Student: How does a binder grip a surface crowded with arginines, whose flexible, charged side chains are comfortable in water? That is the problem at this site on small ribosomal subunit protein uS9.

The target sequence is MAISYQLKSPAFRGLGRRKSSVARVILLKGSGKFTINKREAKEYLKSDIYIKDALQPFDLTQTNNTFDIRVTVRGGGLAGQAGAIRLGIARALLEISADYRSVLKEAKMLTRNTKVKERKKPGLRKARKARQFSKR

The starting minibinder is DDEVEEIKEDEEDAYEDIIEEAEEMAEEASEDNAEVIEELAELYQQAFEQFIFYLEQDPDNYEIYFQQFLKATNVFYSLLDEIAQ

Structure prediction before any mutation:
Amino acid sequence: MAISYQLKSPAFRGLGRRKSSVARVILLKGSGKFTINKREAKEYLKSDIYIKDALQPFDLTQTNNTFDIRVTVRGGGLAGQAGAIRLGIARALLEISADYRSVLKEAKMLTRNTKVKERKKPGLRKARKARQFSKR
Amino acid sequence: DDEVEEIKEDEEDAYEDIIEEAEEMAEEASEDNAEVIEELAELYQQAFEQFIFYLEQDPDNYEIYFQQFLKATNVFYSLLDEIAQ
Repeated sequence: MAISYQLKSPAFRGLGRRKSSVARVILLKGSGKFTINKREAKEYLKSDIYIKDALQPFDLTQTNNTFDIRVTVRGGGLAGQAGAIRLGIARALLEISADYRSVLKEAKMLTRNTKVKERKKPGLRKARKARQFSKR
Repeated sequence: DDEVEEIKEDEEDAYEDIIEEAEEMAEEASEDNAEVIEELAELYQQAFEQFIFYLEQDPDNYEIYFQQFLKATNVFYSLLDEIAQ
């Protein structure tokens, strides 16, 4: 049984990456305002297709229009940015309630994209843990 | 357990995405801000490793450990947002 602890923290956060795009997402209790890089989301993303893509996690969890969405996004094109935002929203929703995990996971909303540029994953950066993060 | 492994994979991916962002921010930051980011990322890494350790040892209480890790994630995000502004 998952009991949400988020009642004390009105801001819920998620970070998503898609290709070269990085989106930092903040969800706040509100009425569905969607702001990207200090602009209205439709003005920023240009297309209803990208807007609908980004907002899929709310449809799946039945939480449409219960949160205002603030996004800082950079890198890549608008399609990649919409995907990064989608992943960031999905991760932020997990911070609201762990109960959302199964529906989001089943719809592949928590999956890192499979076509991201491949990078070596040498574990959990073990060398940096031993020597502080500052080693380059 | 398959469910535990799926949670670990998802949360490891989320953690790695956050650390990659912190690394990119540190590369672009002033020397002082980069040092702060790196120290905070080390503390965040410890919190993540602790979460994974307890998830593996005591998966029936995963929510408690996730909530503890969530607090560390929110603090780290807040600091990254301040620096990005």

Tutor: The starting design, our first reference, meets the site with acidic side chains on helix 1 and a mix of polar and hydrophobic ones on helix 3. Every structure and effect we discuss comes from computer prediction, not measurement.

Student: Is E21S+E63T neutral as far as binding goes?

Tutor: No, it's predicted to be very detrimental. Binder E21, on helix 1, lies against target L15 and pairs with R17, R24 and R74, while E63 on helix 3 only grazes target A98. Serine may be too small to fill position 21, but this mutant has no reliable placement to inspect.

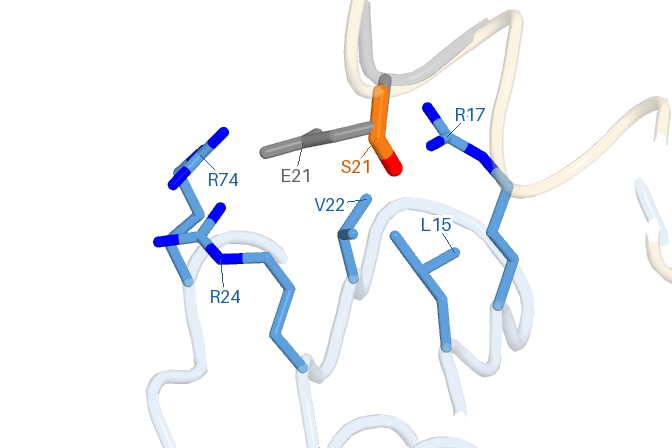
E21S overlaid on the reference pose near target L15, R17, R24 and R74, with the old side chain gray, the new one orange and target residues blue. In every panel, a dashed line is a polar contact in that particular model; the description keeps to bonds found in a majority of the models.

Student: Briefly, how does E6H+D13M+D17N+E21K change binding?

Tutor: It sharply erodes predicted binding. Helix 1 gives up acids that meet target K105, R112, R91 and R24, among others. Removing negative charge while adding a lysine probably suits this basic surface poorly.

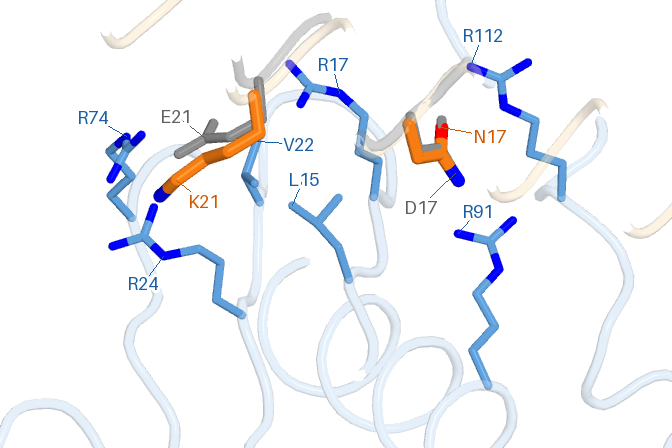
D17N+E21K overlaid on the reference pose near target R17, R24, R91 and R112.

Student: With E38Q+E42N+F66L+S78W, does the binder become less sticky?

Tutor: Yes, far less sticky in the model. The helix 2 glutamates have no lasting contacts, but on helix 3, F66 rests against target L94 and S78 hydrogen-bonds to target R13. Shrinking one and enlarging the other may spoil that fit.

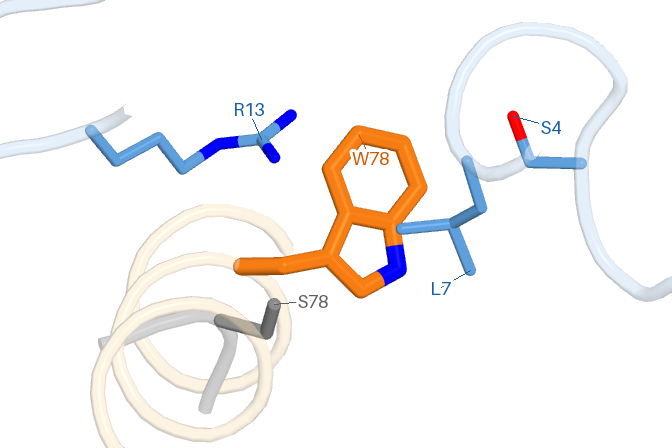
S78W with target S4, L7 and R13.

Student: Tighter or looser after I7A+L70V?

Tutor: Much looser, by prediction. Binder I7 leans on target R101, and binder L70 on target E95. Even charged residues offer hydrocarbon stems for packing, and the shorter replacements may not reach them.

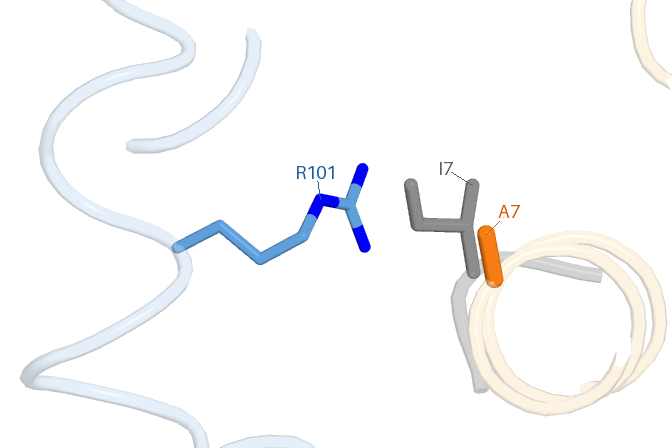
I7A overlaid on the reference pose beside target R101.

Student: Suppose I say E16R+I18V would impair recognition. True?

Tutor: True, severe impairment is expected. Binder E16 forms a salt bridge with target R112, so arginine there plausibly turns attraction into repulsion. Binder I18 only brushes target L15, though trimming it could contribute.

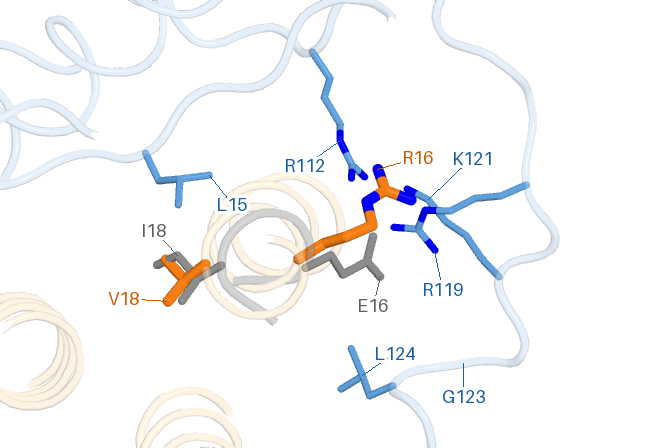
E16R+I18V overlaid on the reference pose near target L15, R112 and R119.

Student: Is D13E+A14Y a neutral change?

Tutor: No, it's computed to be detrimental. On helix 1, D13 pairs with target R112 and A14 sits against target R91. Glutamate keeps the charge but adds length, and tyrosine adds a large ring. Without a trustworthy bound structure, the cause is unclear.

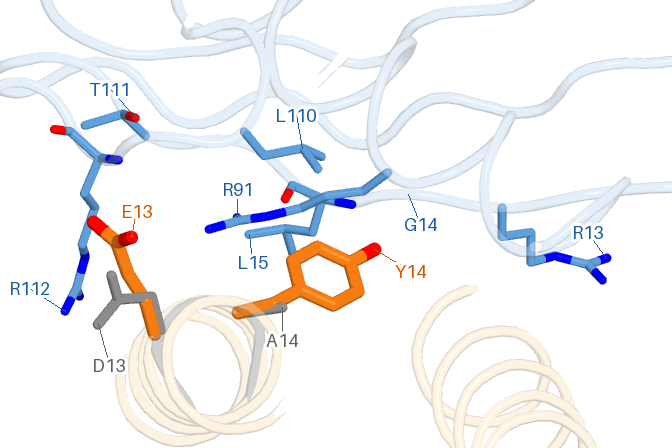
D13E+A14Y overlaid on the reference pose near target L15, R91 and R112.

Student: What does I7T+E12A+D13S+E42R do to binding?

Tutor: It greatly weakens modelled binding. The binder loses the isoleucine against target R101 and the aspartate paired with target R112. Its E12 and E42 have no stable partners, but replacing them makes it less negative, which may also hurt.

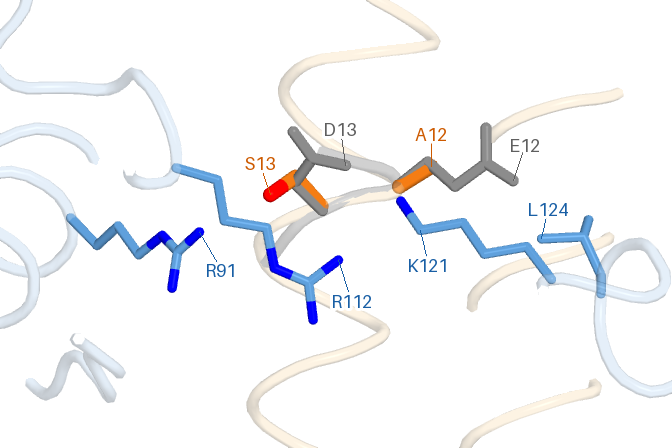
E12A+D13S overlaid on the reference pose near target R91, R112 and K121.

Student: Does A14Y+V75I make the binder less sticky?

Tutor: No, it's predicted to be stickier, and this mutant becomes the reference. Like the alanine, binder Y14 touches target R91, but it also reaches L15 and hydrogen-bonds to its backbone. Binder I75 makes no lasting contact, so tyrosine is the likelier contributor, although it didn't yield a gain alongside D13E. The binder also shifts: its F66 meets target R101 as its E11 lets go, and its N74 replaces L70 against target E95.

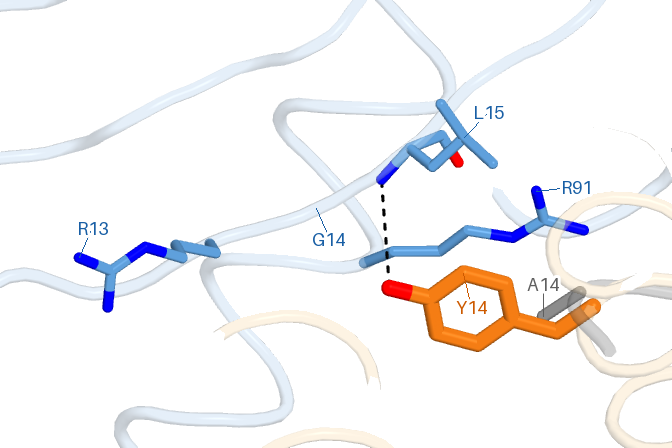
A14Y with target R13, G14, L15 and R91.

Student: Tighter or looser with A22R+E24L?

Tutor: Far looser in the prediction. On helix 1, R22 gains a hydrogen bond to the backbone of target K126, but L24 cannot keep the glutamate's salt bridges to target R17 and R74. The binder moves, and its D81 parts from target R13. The losses seem to outweigh the gains.

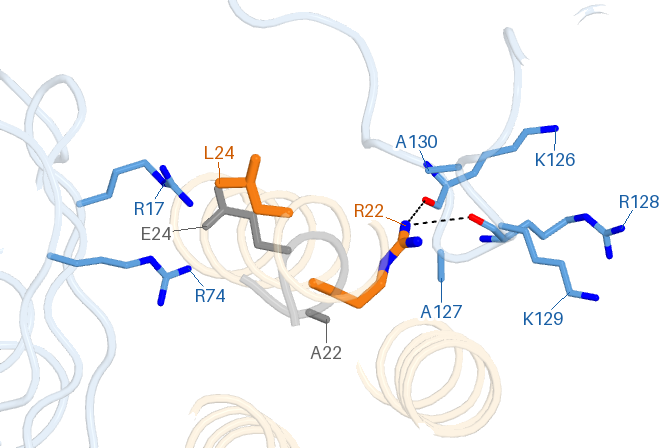
A22R+E24L with target R17, R74 and K126.

Student: E16D+D17S would impair recognition. True or not?

Tutor: True, predicted recognition suffers badly. Binder D17 bridges target R91 and R112, and serine has no charge to do that. Shortening binder E16 may also disturb its pairing with R112; this mutant can't separate the effects.

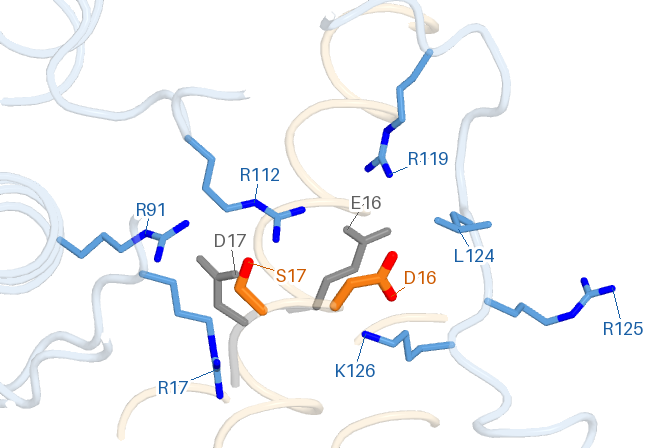
E16D+D17S overlaid on the reference pose near target R17, R91 and R112.

Student: Is D17Y+E42M neutral for binding?

Tutor: No, the model finds it highly detrimental. Binder E42 has no steady partner, so suspicion falls on position 17, where a bulky neutral ring replaces the small acid between target R91 and R112.

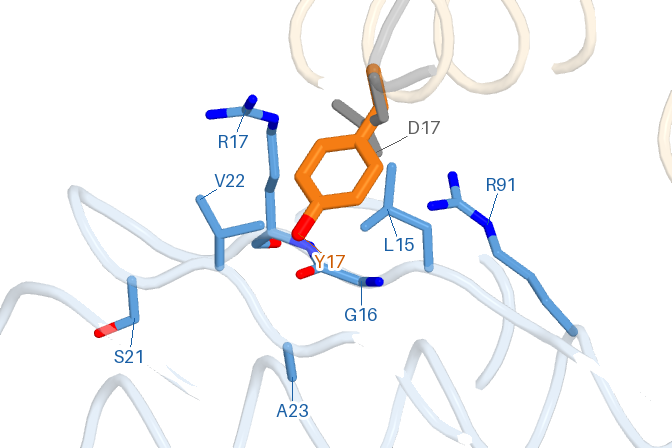
D17Y overlaid on the reference pose near target L15, R17 and R91.

Student: How does I7L+Q45K change binding?

Tutor: It leaves predicted binding about as is, so the reference stays. Binder L7 lies against target R101 as isoleucine does, suggesting that similar hydrophobic bulk suffices. On helix 2, Q45K gives up only a glancing touch with target Q132.

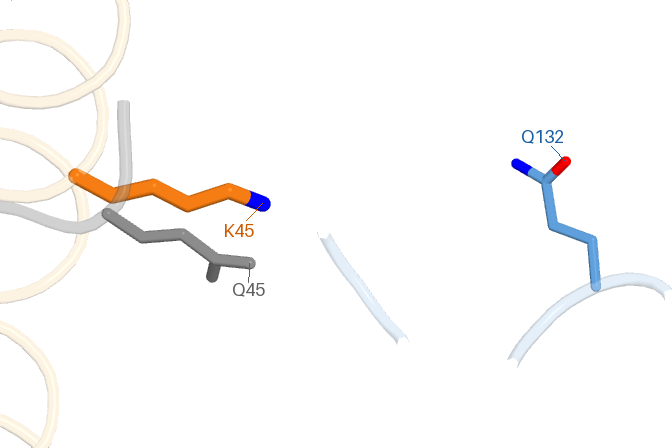
Q45K with target Q132.

Student: Is the D13N+E49D mutant less sticky?

Tutor: Yes, it's expected to be much less sticky. In the reference, binder D13 pairs with target R112 and K117, while E49 on helix 2 has no persistent contact. Asparagine is about aspartate's size, which points to the lost charge, though E49D could matter indirectly.

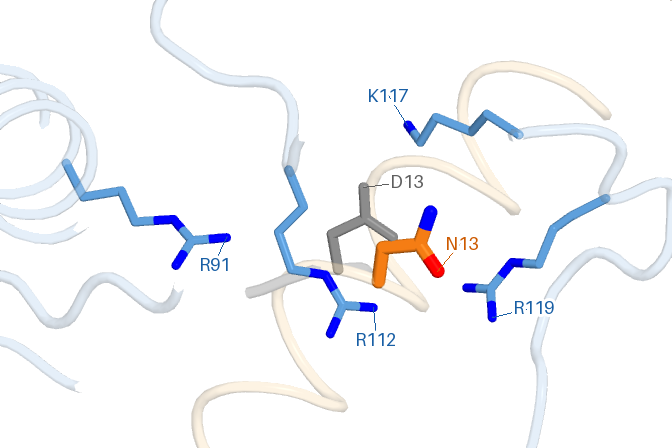
D13N overlaid on the reference pose near target R112 and K117.

Student: Tighter or looser after E9Q+D17W+E27W+E31N?

Tutor: Much looser, as computed. Of these binder acids, only D17 steadily engages the target. Tryptophan cannot reproduce its salt bridges to target R91 and R112 and may crowd them, while the other edits drain more negative charge.

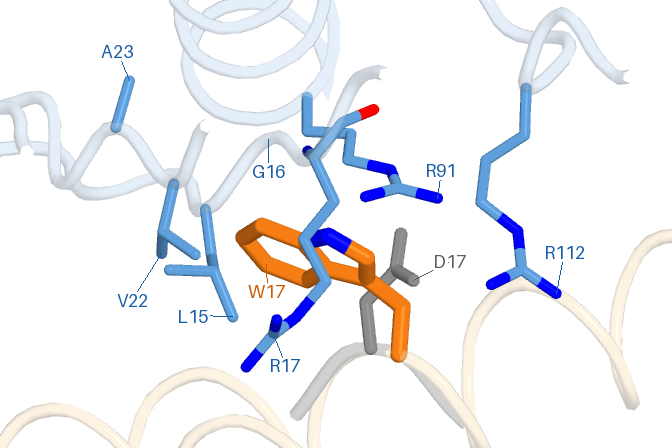
D17W overlaid on the reference pose near target R17, R91 and R112.

Student: Would it be true to say D13P+Y14F+E23Q+N74G impairs recognition?

Tutor: True, and the predicted loss is large. The binder loses the acid facing target R112, the hydroxyl that can bond to target L15's backbone, and the side chain against target E95. E23Q alters a contact with target F133. Proline and glycine also tend to destabilize helices, so several causes are plausible.

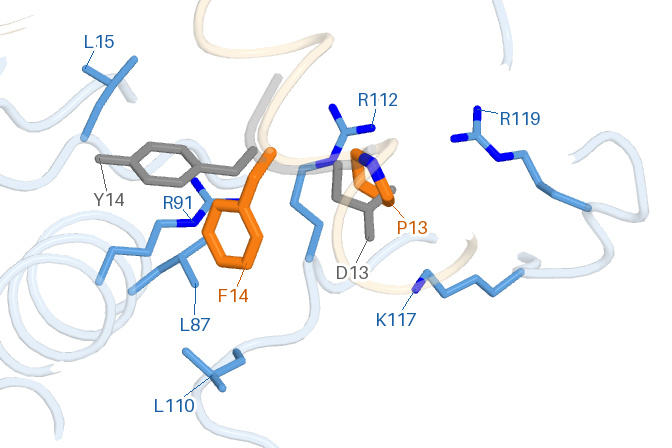
D13P+Y14F overlaid on the reference pose near target L15, R91 and R112.

Student: Is E16D+E63D+Y77L+A84E a neutral change?

Tutor: No, it's predicted to be highly beneficial, and all these edits enter the reference. In the binder's terminal loop, E84 forms a salt bridge with target R24, which alanine hardly reaches. On helix 3, L77 keeps tyrosine's packing against target R13, G14 and L15, without its backbone hydrogen bond or R24 contact. As the binder resettles, its N74 hydrogen-bonds to target R13 and the A11 backbone.

Binder D16 gives up the bridge to target R112, and binder D63 has no steady partner. No single edit can take the credit, but E16D's presence here hints that D17S is the costlier half of E16D+D17S.

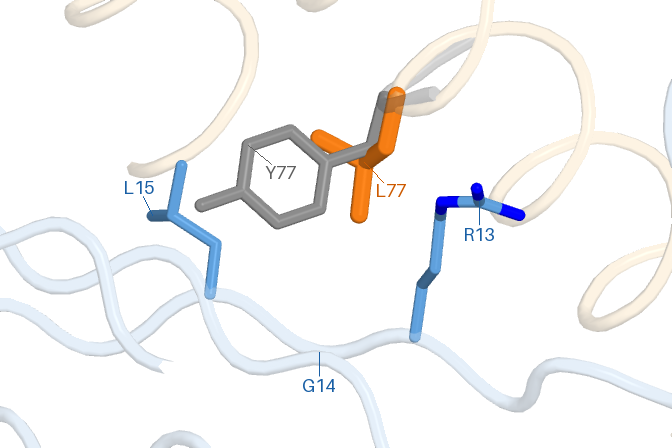
Y77L near target R13, G14 and L15, with the old binder overlaid on the new pose.

Student: Briefly, what does E21F+D81E do to binding?

Tutor: It boosts predicted binding, making this mutant the reference. Binder F21 trades glutamate's salt bridges for a ring lying across target L15, V22 and R24. Binder E81 keeps the bridge to target R13 but not R24, and a shift lets binder E28 pair with target R74. Covering that hydrophobic strand patch may repay the lost charge, as serine presumably cannot, though neither edit is seen alone.

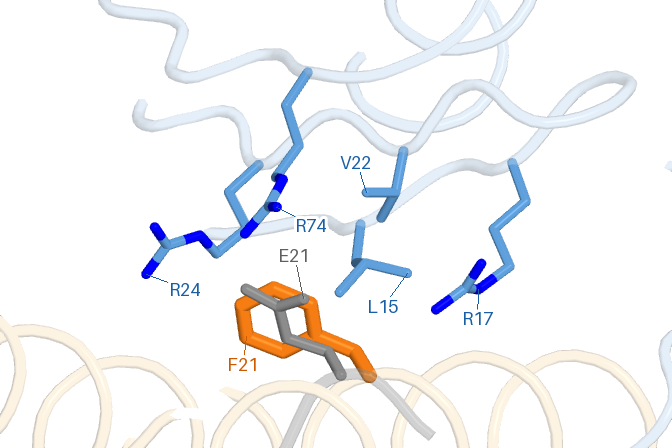
E21F with target L15, R17, V22, R24 and R74.

Student: Which design comes out best overall?

Tutor: This last mutant, with far better predicted binding than the start and a confidently modelled interface. It carries A14Y+E16D+E21F+E63D+V75I+Y77L+D81E+A84E.

Its sequence is DDEVEEIKEDEEDYYDDIIEFAEEMAEEASEDNAEVIEELAELYQQAFEQFIFYLEQDPDNYDIYFQQFLKATNIFLSLLEEIEQ

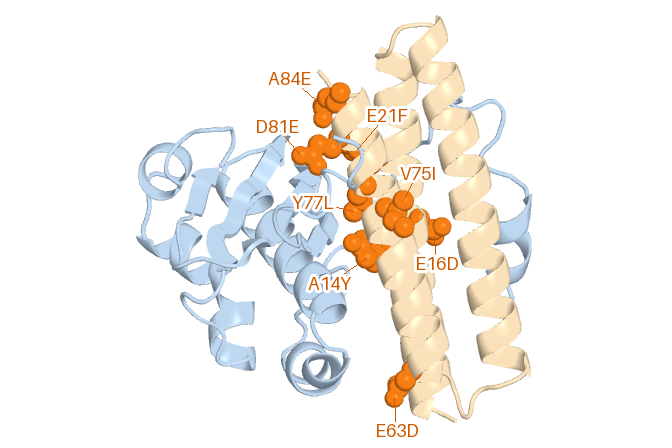
The final complex, with the target pale blue, the binder pale orange and side chains that differ from the start as orange spheres.

Student: So what does this target want from a binder?

Tutor: The predictions favor a hydrophobic center ringed by acids. Binder Y14, F21 and L77 gather around target L15, with the tyrosine also bonding to its backbone. Binder F66, L70 and an isoleucine or leucine at 7 cover the target helix from L94 to R101, and binder N74 adds hydrogen bonds.

Around these, the models favor aspartates at binder 13 and 17, facing target R112 and R91. Acids at binder 10, 16, 24, 28, 81 and 84 pair with target R101, R131, R17, R74, R13 and R24, respectively.

They disfavor neutralizing binder 13, 17 or 24, adding positive charge along helix 1's contact face, and shrinking 7, 66 or 70. Position 21 appears able to give up its acid when a large hydrophobic side chain takes over. Since the edits come in groups, each of these preferences remains an inference.